Researcher: The target is a bacterial GmrSD restriction endonuclease C-terminal domain-containing protein, possibly just one domain of it: MEKFFNDDDWNYEIDLDEDCQSTRQELLILTSREPVKFTNPRNCVVRSGMWLDEYTGDEFKIANKMDIDHIIPRLYAHSHGGDAWPAQKKTQFSNDPINLVLTGRKETRKKNQKGPARYLPREEFICEYVALWKIIAERYNLDMHQRDKNIISKRLTTCQSNTD

The starting binder is a nanobody: QVQLQESGGGLVQAGGSLRLSCAASEHTSFISITGWFRQAPGKEREFVAAIDNSGKKRYYADSVKGRFTISRDNAKRTQYLQMSSLKPEDTAVYYCAATARKDFPGGSLYYNYWGQGTQVTVSS

Where do they meet?

Modeller: The structures and binding changes here are all computed, not measured. Numbering is sequential along each chain, with no antibody scheme.

The site is mostly helical. The binder's CDR3 loop lays Phe104, Leu109 and Tyr110 over a largely nonpolar patch formed by the target's Leu27, Leu30, Thr31 and Pro97. Binder Arg101 and Asp103 form salt bridges with target Glu128 and Arg33, respectively. Binder Phe30 in CDR1, along with Asn112 and Tyr113 in CDR3, rests against target Ile135.

Researcher: What's the binder mutation Phe104→Asp likely to do to binding?

Modeller: Likely diminish it greatly. Phe104 lies against the target's Thr31 and Arg33, whereas this variant cannot be placed reliably on the target. Swapping a large ring for a small charged group probably sacrifices packing.

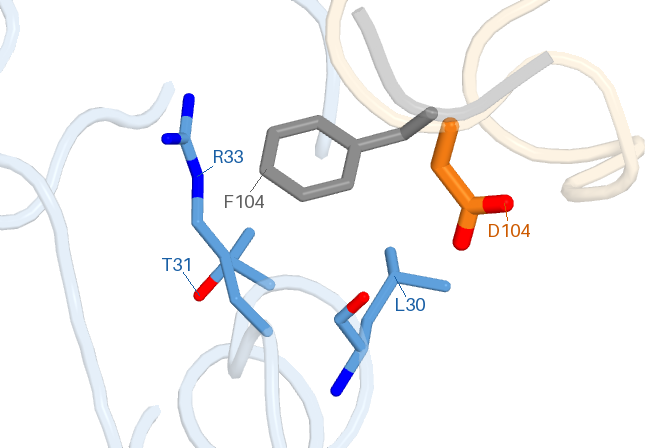
Phe104→Asp beside target Leu30, Thr31 and Arg33, with the old side chain gray, the new one orange and target residues blue. Throughout, dashed lines are the polar contacts of just the one model drawn; the text counts only contacts that most of the models share.

Researcher: Do Phe30→Tyr, Asp52→Thr and Leu109→Pro together weaken the interaction?

Modeller: No, it is predicted to tighten, making this the best design so far. Tyr30 keeps the contacts with target Ala131, Lys134 and Ile135 and adds Leu156, while Pro109 still meets target Leu30 and Pro97. In CDR2, Thr52 and Ser54 gain hydrogen bonds to target Asp164, perhaps because Asp52's repelling charge is gone. Binder Ser29 loses its hydrogen bond to target Gln160, and binder Tyr110 leaves target Leu27. No single mutation can take the credit.

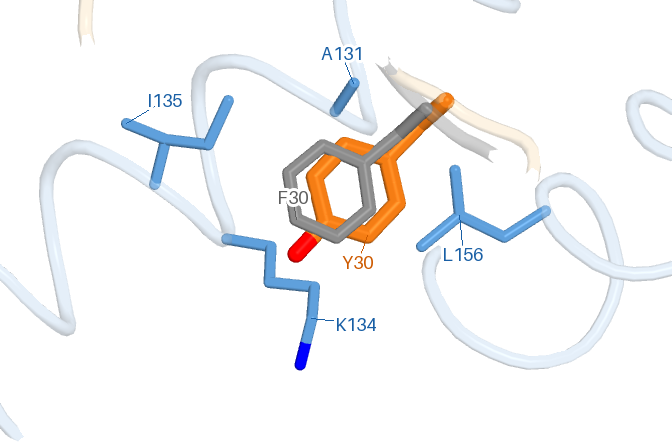
Phe30→Tyr with target Ala131, Lys134, Ile135 and Leu156.

Researcher: If Tyr110→Phe were added, would it be worth keeping?

Modeller: Yes, predicted binding improves, and the mutation is carried forward. The ring stays against target Leu30, Thr31 and Pro97 and regains Leu27. Without its hydroxyl, it probably settles more easily into this nonpolar patch.

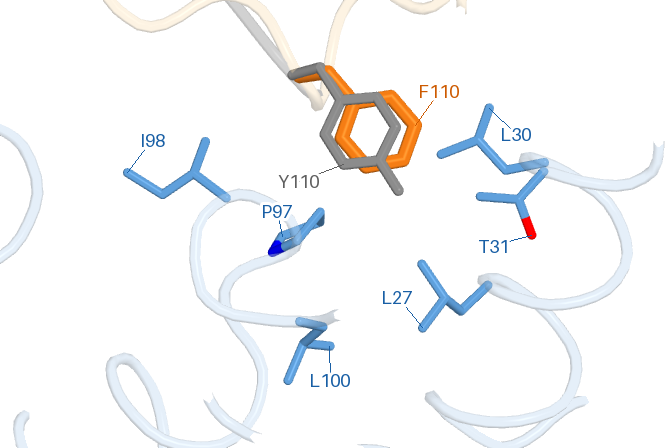
Tyr110→Phe among target Leu27, Leu30, Thr31 and Pro97.

Researcher: What's Arg101→Met likely to do?

Modeller: Likely reduce binding sharply. In the best design so far, Arg101 forms salt bridges with the target's Glu54 and Glu128. Methionine is long but uncharged, and leans on target Leu132 instead. That contact, and a new one from binder Asn112 to target Ile98, apparently cannot replace the charge pairing.

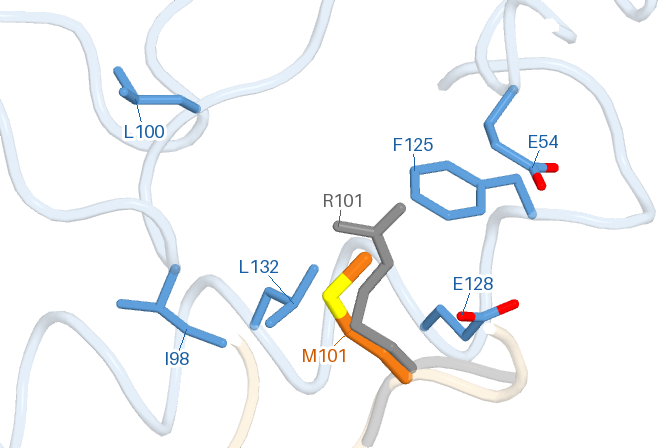
Arg101→Met with target Glu54, Ile98, Glu128 and Leu132.

Researcher: Does Ser32→Tyr weaken the interaction?

Modeller: No, the modelled interaction is essentially unaffected, and serine stays. This CDR1 residue has no consistent contact with the target, and even tyrosine only grazes target Ser161. The added ring seems too peripheral to matter.

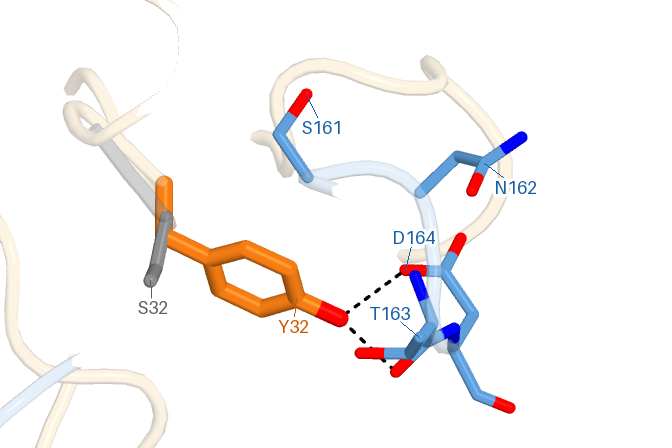
Ser32→Tyr near target Ser161, Asn162, Thr163 and Asp164.

Researcher: Would Phe110→Trp be worth adopting?

Modeller: No, computed binding declines. Tryptophan keeps target Leu27, Thr31 and Pro97, but both it and the binder's Pro109 lose target Leu30. The larger ring system may fit this patch less neatly and shift its neighbour, so more nonpolar surface need not mean better packing.

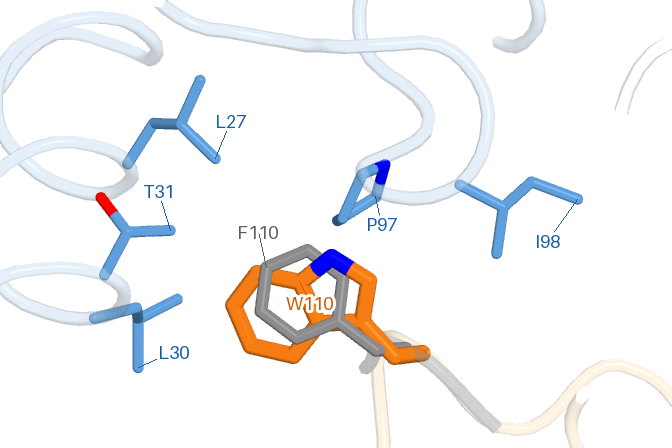
Phe110→Trp among target Leu27, Leu30, Thr31, Pro97 and Ile98.

Researcher: What are Lys56→Ser, Tyr111→Trp and Tyr113→Ile likely to do together?

Modeller: Likely diminish binding severely. Beforehand, Lys56 in CDR2 brushes target Asp164, Tyr111 in CDR3 brushes target Arg139, and Tyr113 rests on target Ile135. The variant has no dependable predicted placement, so its contacts cannot show which mutation is responsible.

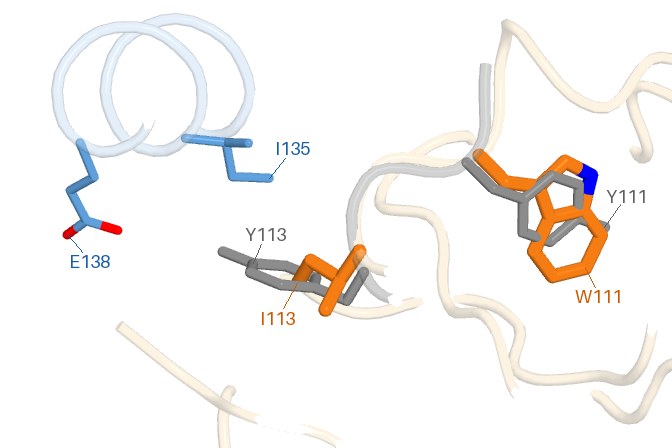
Tyr113→Ile and Tyr111→Trp with target Ile135 and Glu138.

Researcher: Do Ser29→Asp, Thr52→Ile and Ser54→Asp weaken the interaction?

Modeller: Yes, they are predicted to weaken it. Asp29 in CDR1 gains contact with target Gln160, but binder positions 52 and 54 lose their hydrogen bonds to target Asp164. Isoleucine has no hydroxyl to donate a bond, and aspartate may repel the target's carboxylate, though these effects cannot be separated here.

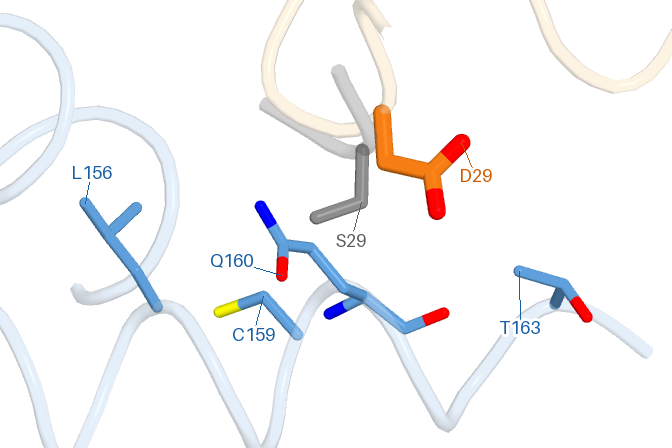
Ser29→Asp near target Leu156, Cys159, Gln160 and Thr163.

Researcher: Would Lys56→Tyr, Lys102→His and Phe110→Leu be worth keeping as a set?

Modeller: No, predicted binding falls steeply. Lys56 only skims target Asp164, but Lys102 in CDR3 lies against target Glu128 and makes a backbone hydrogen bond to it, and Phe110 covers the nonpolar patch. Disturbing either CDR3 position could be costly, but the variant's position on the target is too uncertain to tell.

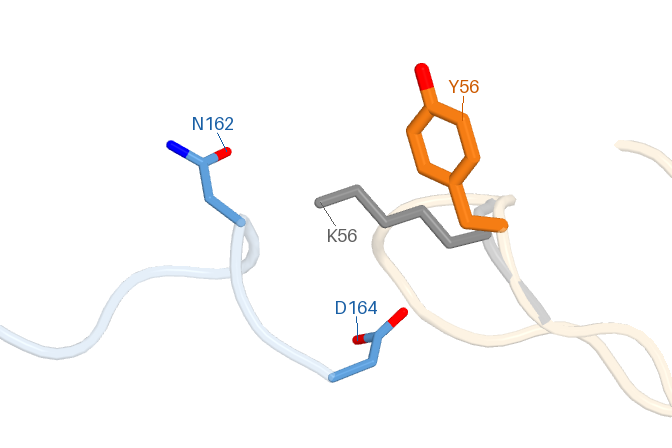
Lys56→Tyr near target Asn162 and Asp164, with the variant overlaid on the earlier design's pose.

Researcher: What's Tyr113→Phe likely to do to binding?

Modeller: Likely nothing much, so tyrosine stays. Either ring rests on the target's Ile135, which suggests that the hydroxyl adds little there.

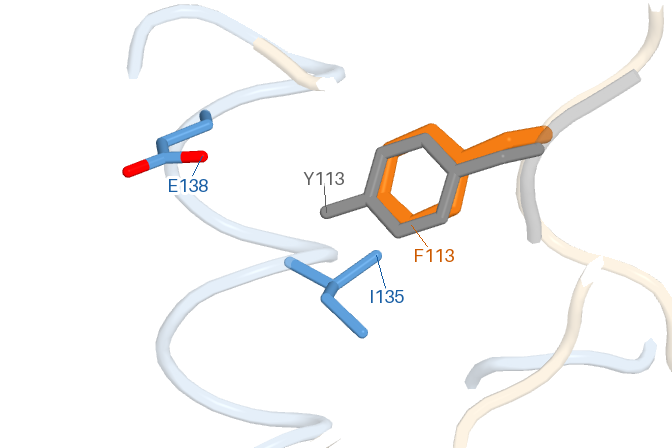
Tyr113→Phe beside target Ile135 and Glu138.

Researcher: Does Phe104→Tyr weaken the interaction?

Modeller: No, the predicted interaction is essentially unchanged, and phenylalanine remains. Tyrosine keeps the contact with target Thr31 and drops the one with Arg33. The ring they share seems to be what counts, with the extra hydroxyl tolerated.

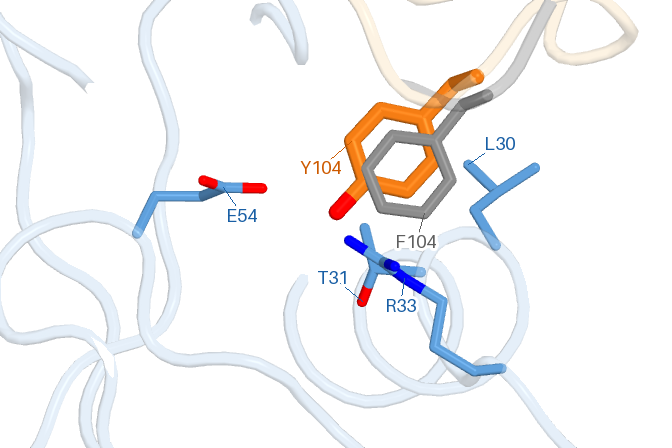
Phe104→Tyr with target Leu30, Thr31, Arg33 and Glu54.

Researcher: If Asn112→Ala were adopted, would it be worth keeping?

Modeller: Yes, modelled binding improves, and this becomes the best design so far. Alanine gives up the contact with target Ile135 but keeps the backbone hydrogen bond to target Arg139, which needs no amide side chain. The contacts don't explain the gain, though removing a polar group from beside a nonpolar residue might help.

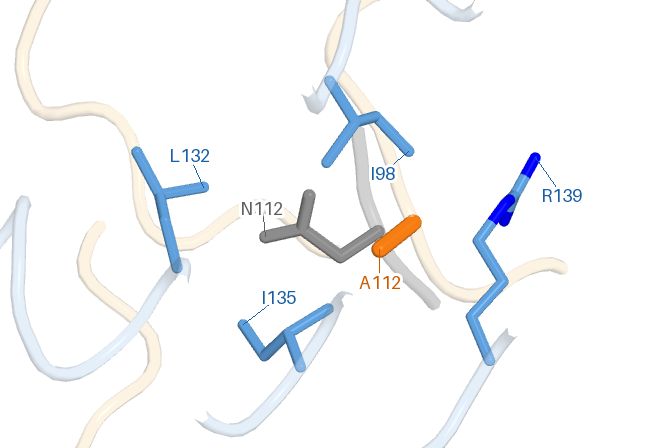
Asn112→Ala with target Ile98, Leu132, Ile135 and Arg139.

Researcher: What's Phe104→Gly likely to do to binding?

Modeller: Likely diminish it. In the best design so far, the ring lies on target Thr31, whereas glycine only grazes target Leu30. The change spreads along the loop: binder Asp103 loses its salt bridge with target Arg33, and binder Arg101 trades its bridges with target Glu54 and Glu128 for hydrogen bonds to the backbone of target Pro97 and Ile98. Binder Ser54 also settles against target Asp164. The ring may help hold CDR3 where its charges can meet their partners.

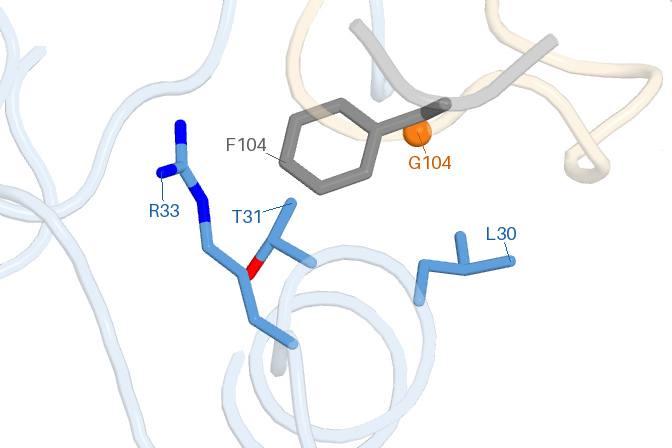
Phe104→Gly beside target Leu30, Thr31 and Arg33.

Researcher: Do Ser29→Asp, Asn53→Trp and Phe104→Asn weaken the interaction?

Modeller: Yes, the computed interaction weakens. Asp29 stays against target Gln160 but lacks the hydrogen bond that serine makes in the best design so far. In CDR2, Asn53's hydrogen bond to target Asn162 gives way to glancing contacts with target Gln160 and Asn162. Asn104 leaves target Thr31 and just reaches Leu30. The same three salt bridges disappear, and binder Arg101 again turns to the target's backbone. That resemblance to the glycine variant points to position 104, though the other mutations may contribute.

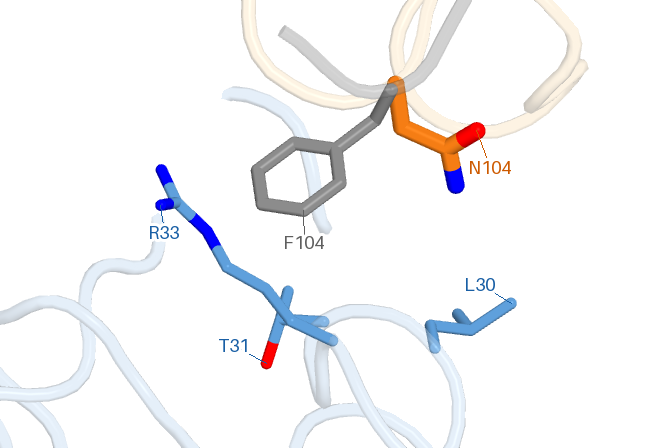
Phe104→Asn beside target Leu30, Thr31 and Arg33.

Researcher: Would Phe104→Asp be worth adopting in the best design so far?

Modeller: No, predicted binding drops sharply, as it does in the starting design. Aspartate loses target Thr31 and merely brushes Leu30. Binder Arg101 and Asp103 lose their salt bridges, with the arginine shifting to target Pro97 and Ile98. These contacts resemble those of the glycine variant, so they don't explain the larger loss. An extra negative charge next to binder Asp103, which already sits near target Glu54, may add to the cost.

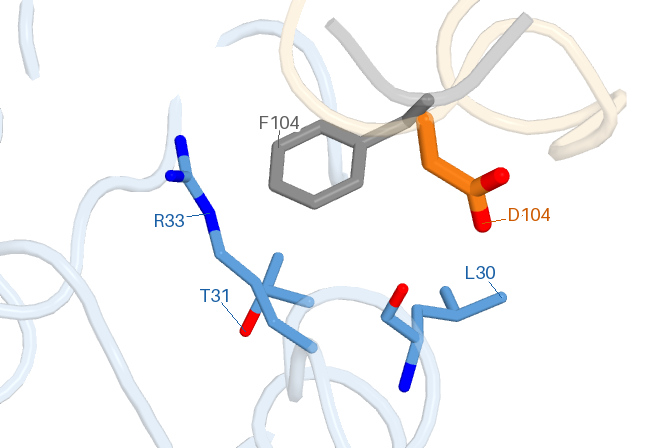
Phe104→Asp with target Leu30, Thr31 and Arg33.

Researcher: What's Pro109→Ala likely to do?

Modeller: Likely very little, and proline is retained. Proline touches both target Leu30 and target Pro97, while the smaller alanine reaches only the latter. Neither that extra contact nor proline's rigid ring appears essential here.

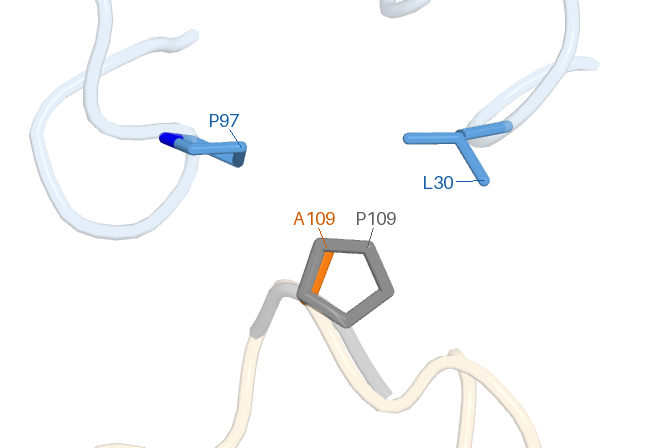
Pro109→Ala beside target Leu30 and Pro97.

Researcher: Do Asn53→Thr, Phe104→Tyr and Pro109→Thr weaken the interaction?

Modeller: Yes, they are expected to weaken it. Thr53 loses asparagine's hydrogen bond to target Asn162, Tyr104 stays on target Thr31, and Thr109 keeps target Pro97 but loses Leu30. Since tyrosine alone makes little difference in the earlier design, the threonines are the likelier cause, whether through the missing hydrogen bond or a hydroxyl beside the nonpolar patch.

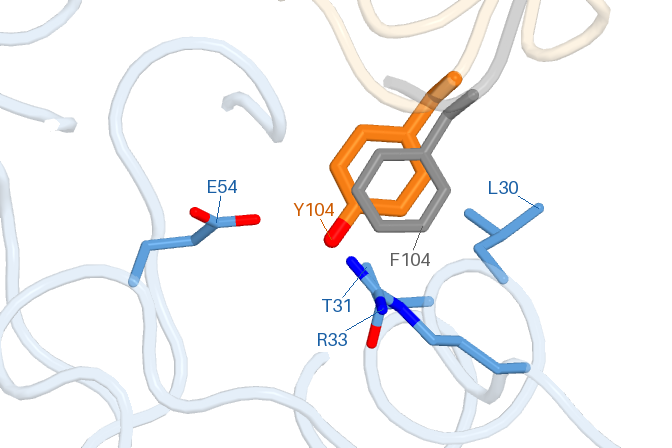
Phe104→Tyr, one of this variant's three mutations, with target Leu30, Thr31, Arg33 and Glu54.

Researcher: Would Phe104→Tyr by itself be worth keeping in the best design so far?

Modeller: Not especially; predicted binding barely changes, so phenylalanine stays. Both rings lie on target Thr31, and binder Ser54 picks up a contact with target Asp164 to no clear benefit. This supports tracing the previous variant's loss to position 53, position 109 or both.

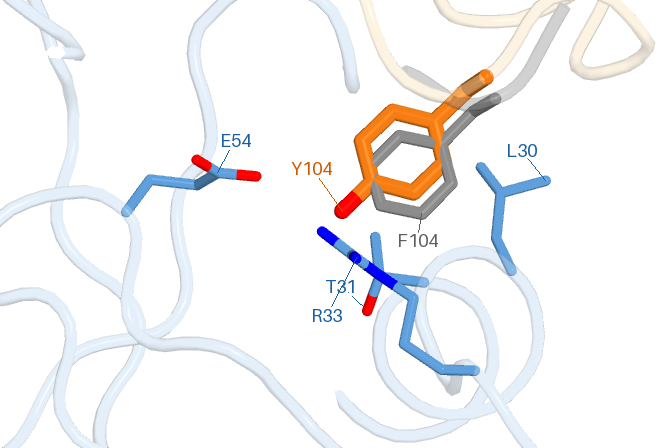
Phe104→Tyr alone, near target Leu30, Thr31, Arg33 and Glu54.

Researcher: Which design comes out best overall?

Modeller: The one carrying Phe30→Tyr, Asp52→Thr, Leu109→Pro, Tyr110→Phe and Asn112→Ala. It is predicted to bind far better than the starting nanobody, and its interface is modelled with confidence.

Its sequence is: QVQLQESGGGLVQAGGSLRLSCAASEHTSYISITGWFRQAPGKEREFVAAITNSGKKRYYADSVKGRFTISRDNAKRTQYLQMSSLKPEDTAVYYCAATARKDFPGGSPFYAYWGQGTQVTVSS

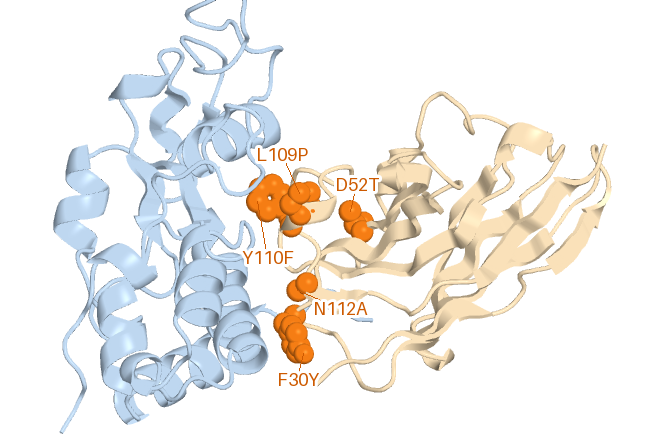
The whole final complex, with the target pale blue, the binder pale orange and the side chains that differ from the start as orange spheres.

Researcher: So what does this target want from a binder?

Modeller: The predictions favor a CDR3 that combines charge pairing with well-fitted rings. Binder position 101 needs a long, positive side chain, as arginine provides, to reach target Glu54 and Glu128. Position 104 takes phenylalanine or tyrosine against target Thr31, which seems to support those salt bridges and the one from binder Asp103 to target Arg33. At position 110, phenylalanine suits the patch of target Leu27, Leu30, Thr31 and Pro97 better than tyrosine or tryptophan.

Around that core, the predictions prefer alanine to asparagine at binder position 112, and accept proline or alanine at 109 and tyrosine or phenylalanine at 113. They also lean toward small, uncharged polar residues at 52 to 54, near target Asn162 and Asp164, although that evidence, like the case for binder Tyr30, comes only from combined mutations. The changes to avoid are removing the charge at 101, enlarging the ring at 110 and giving up the ring at 104, above all for aspartate.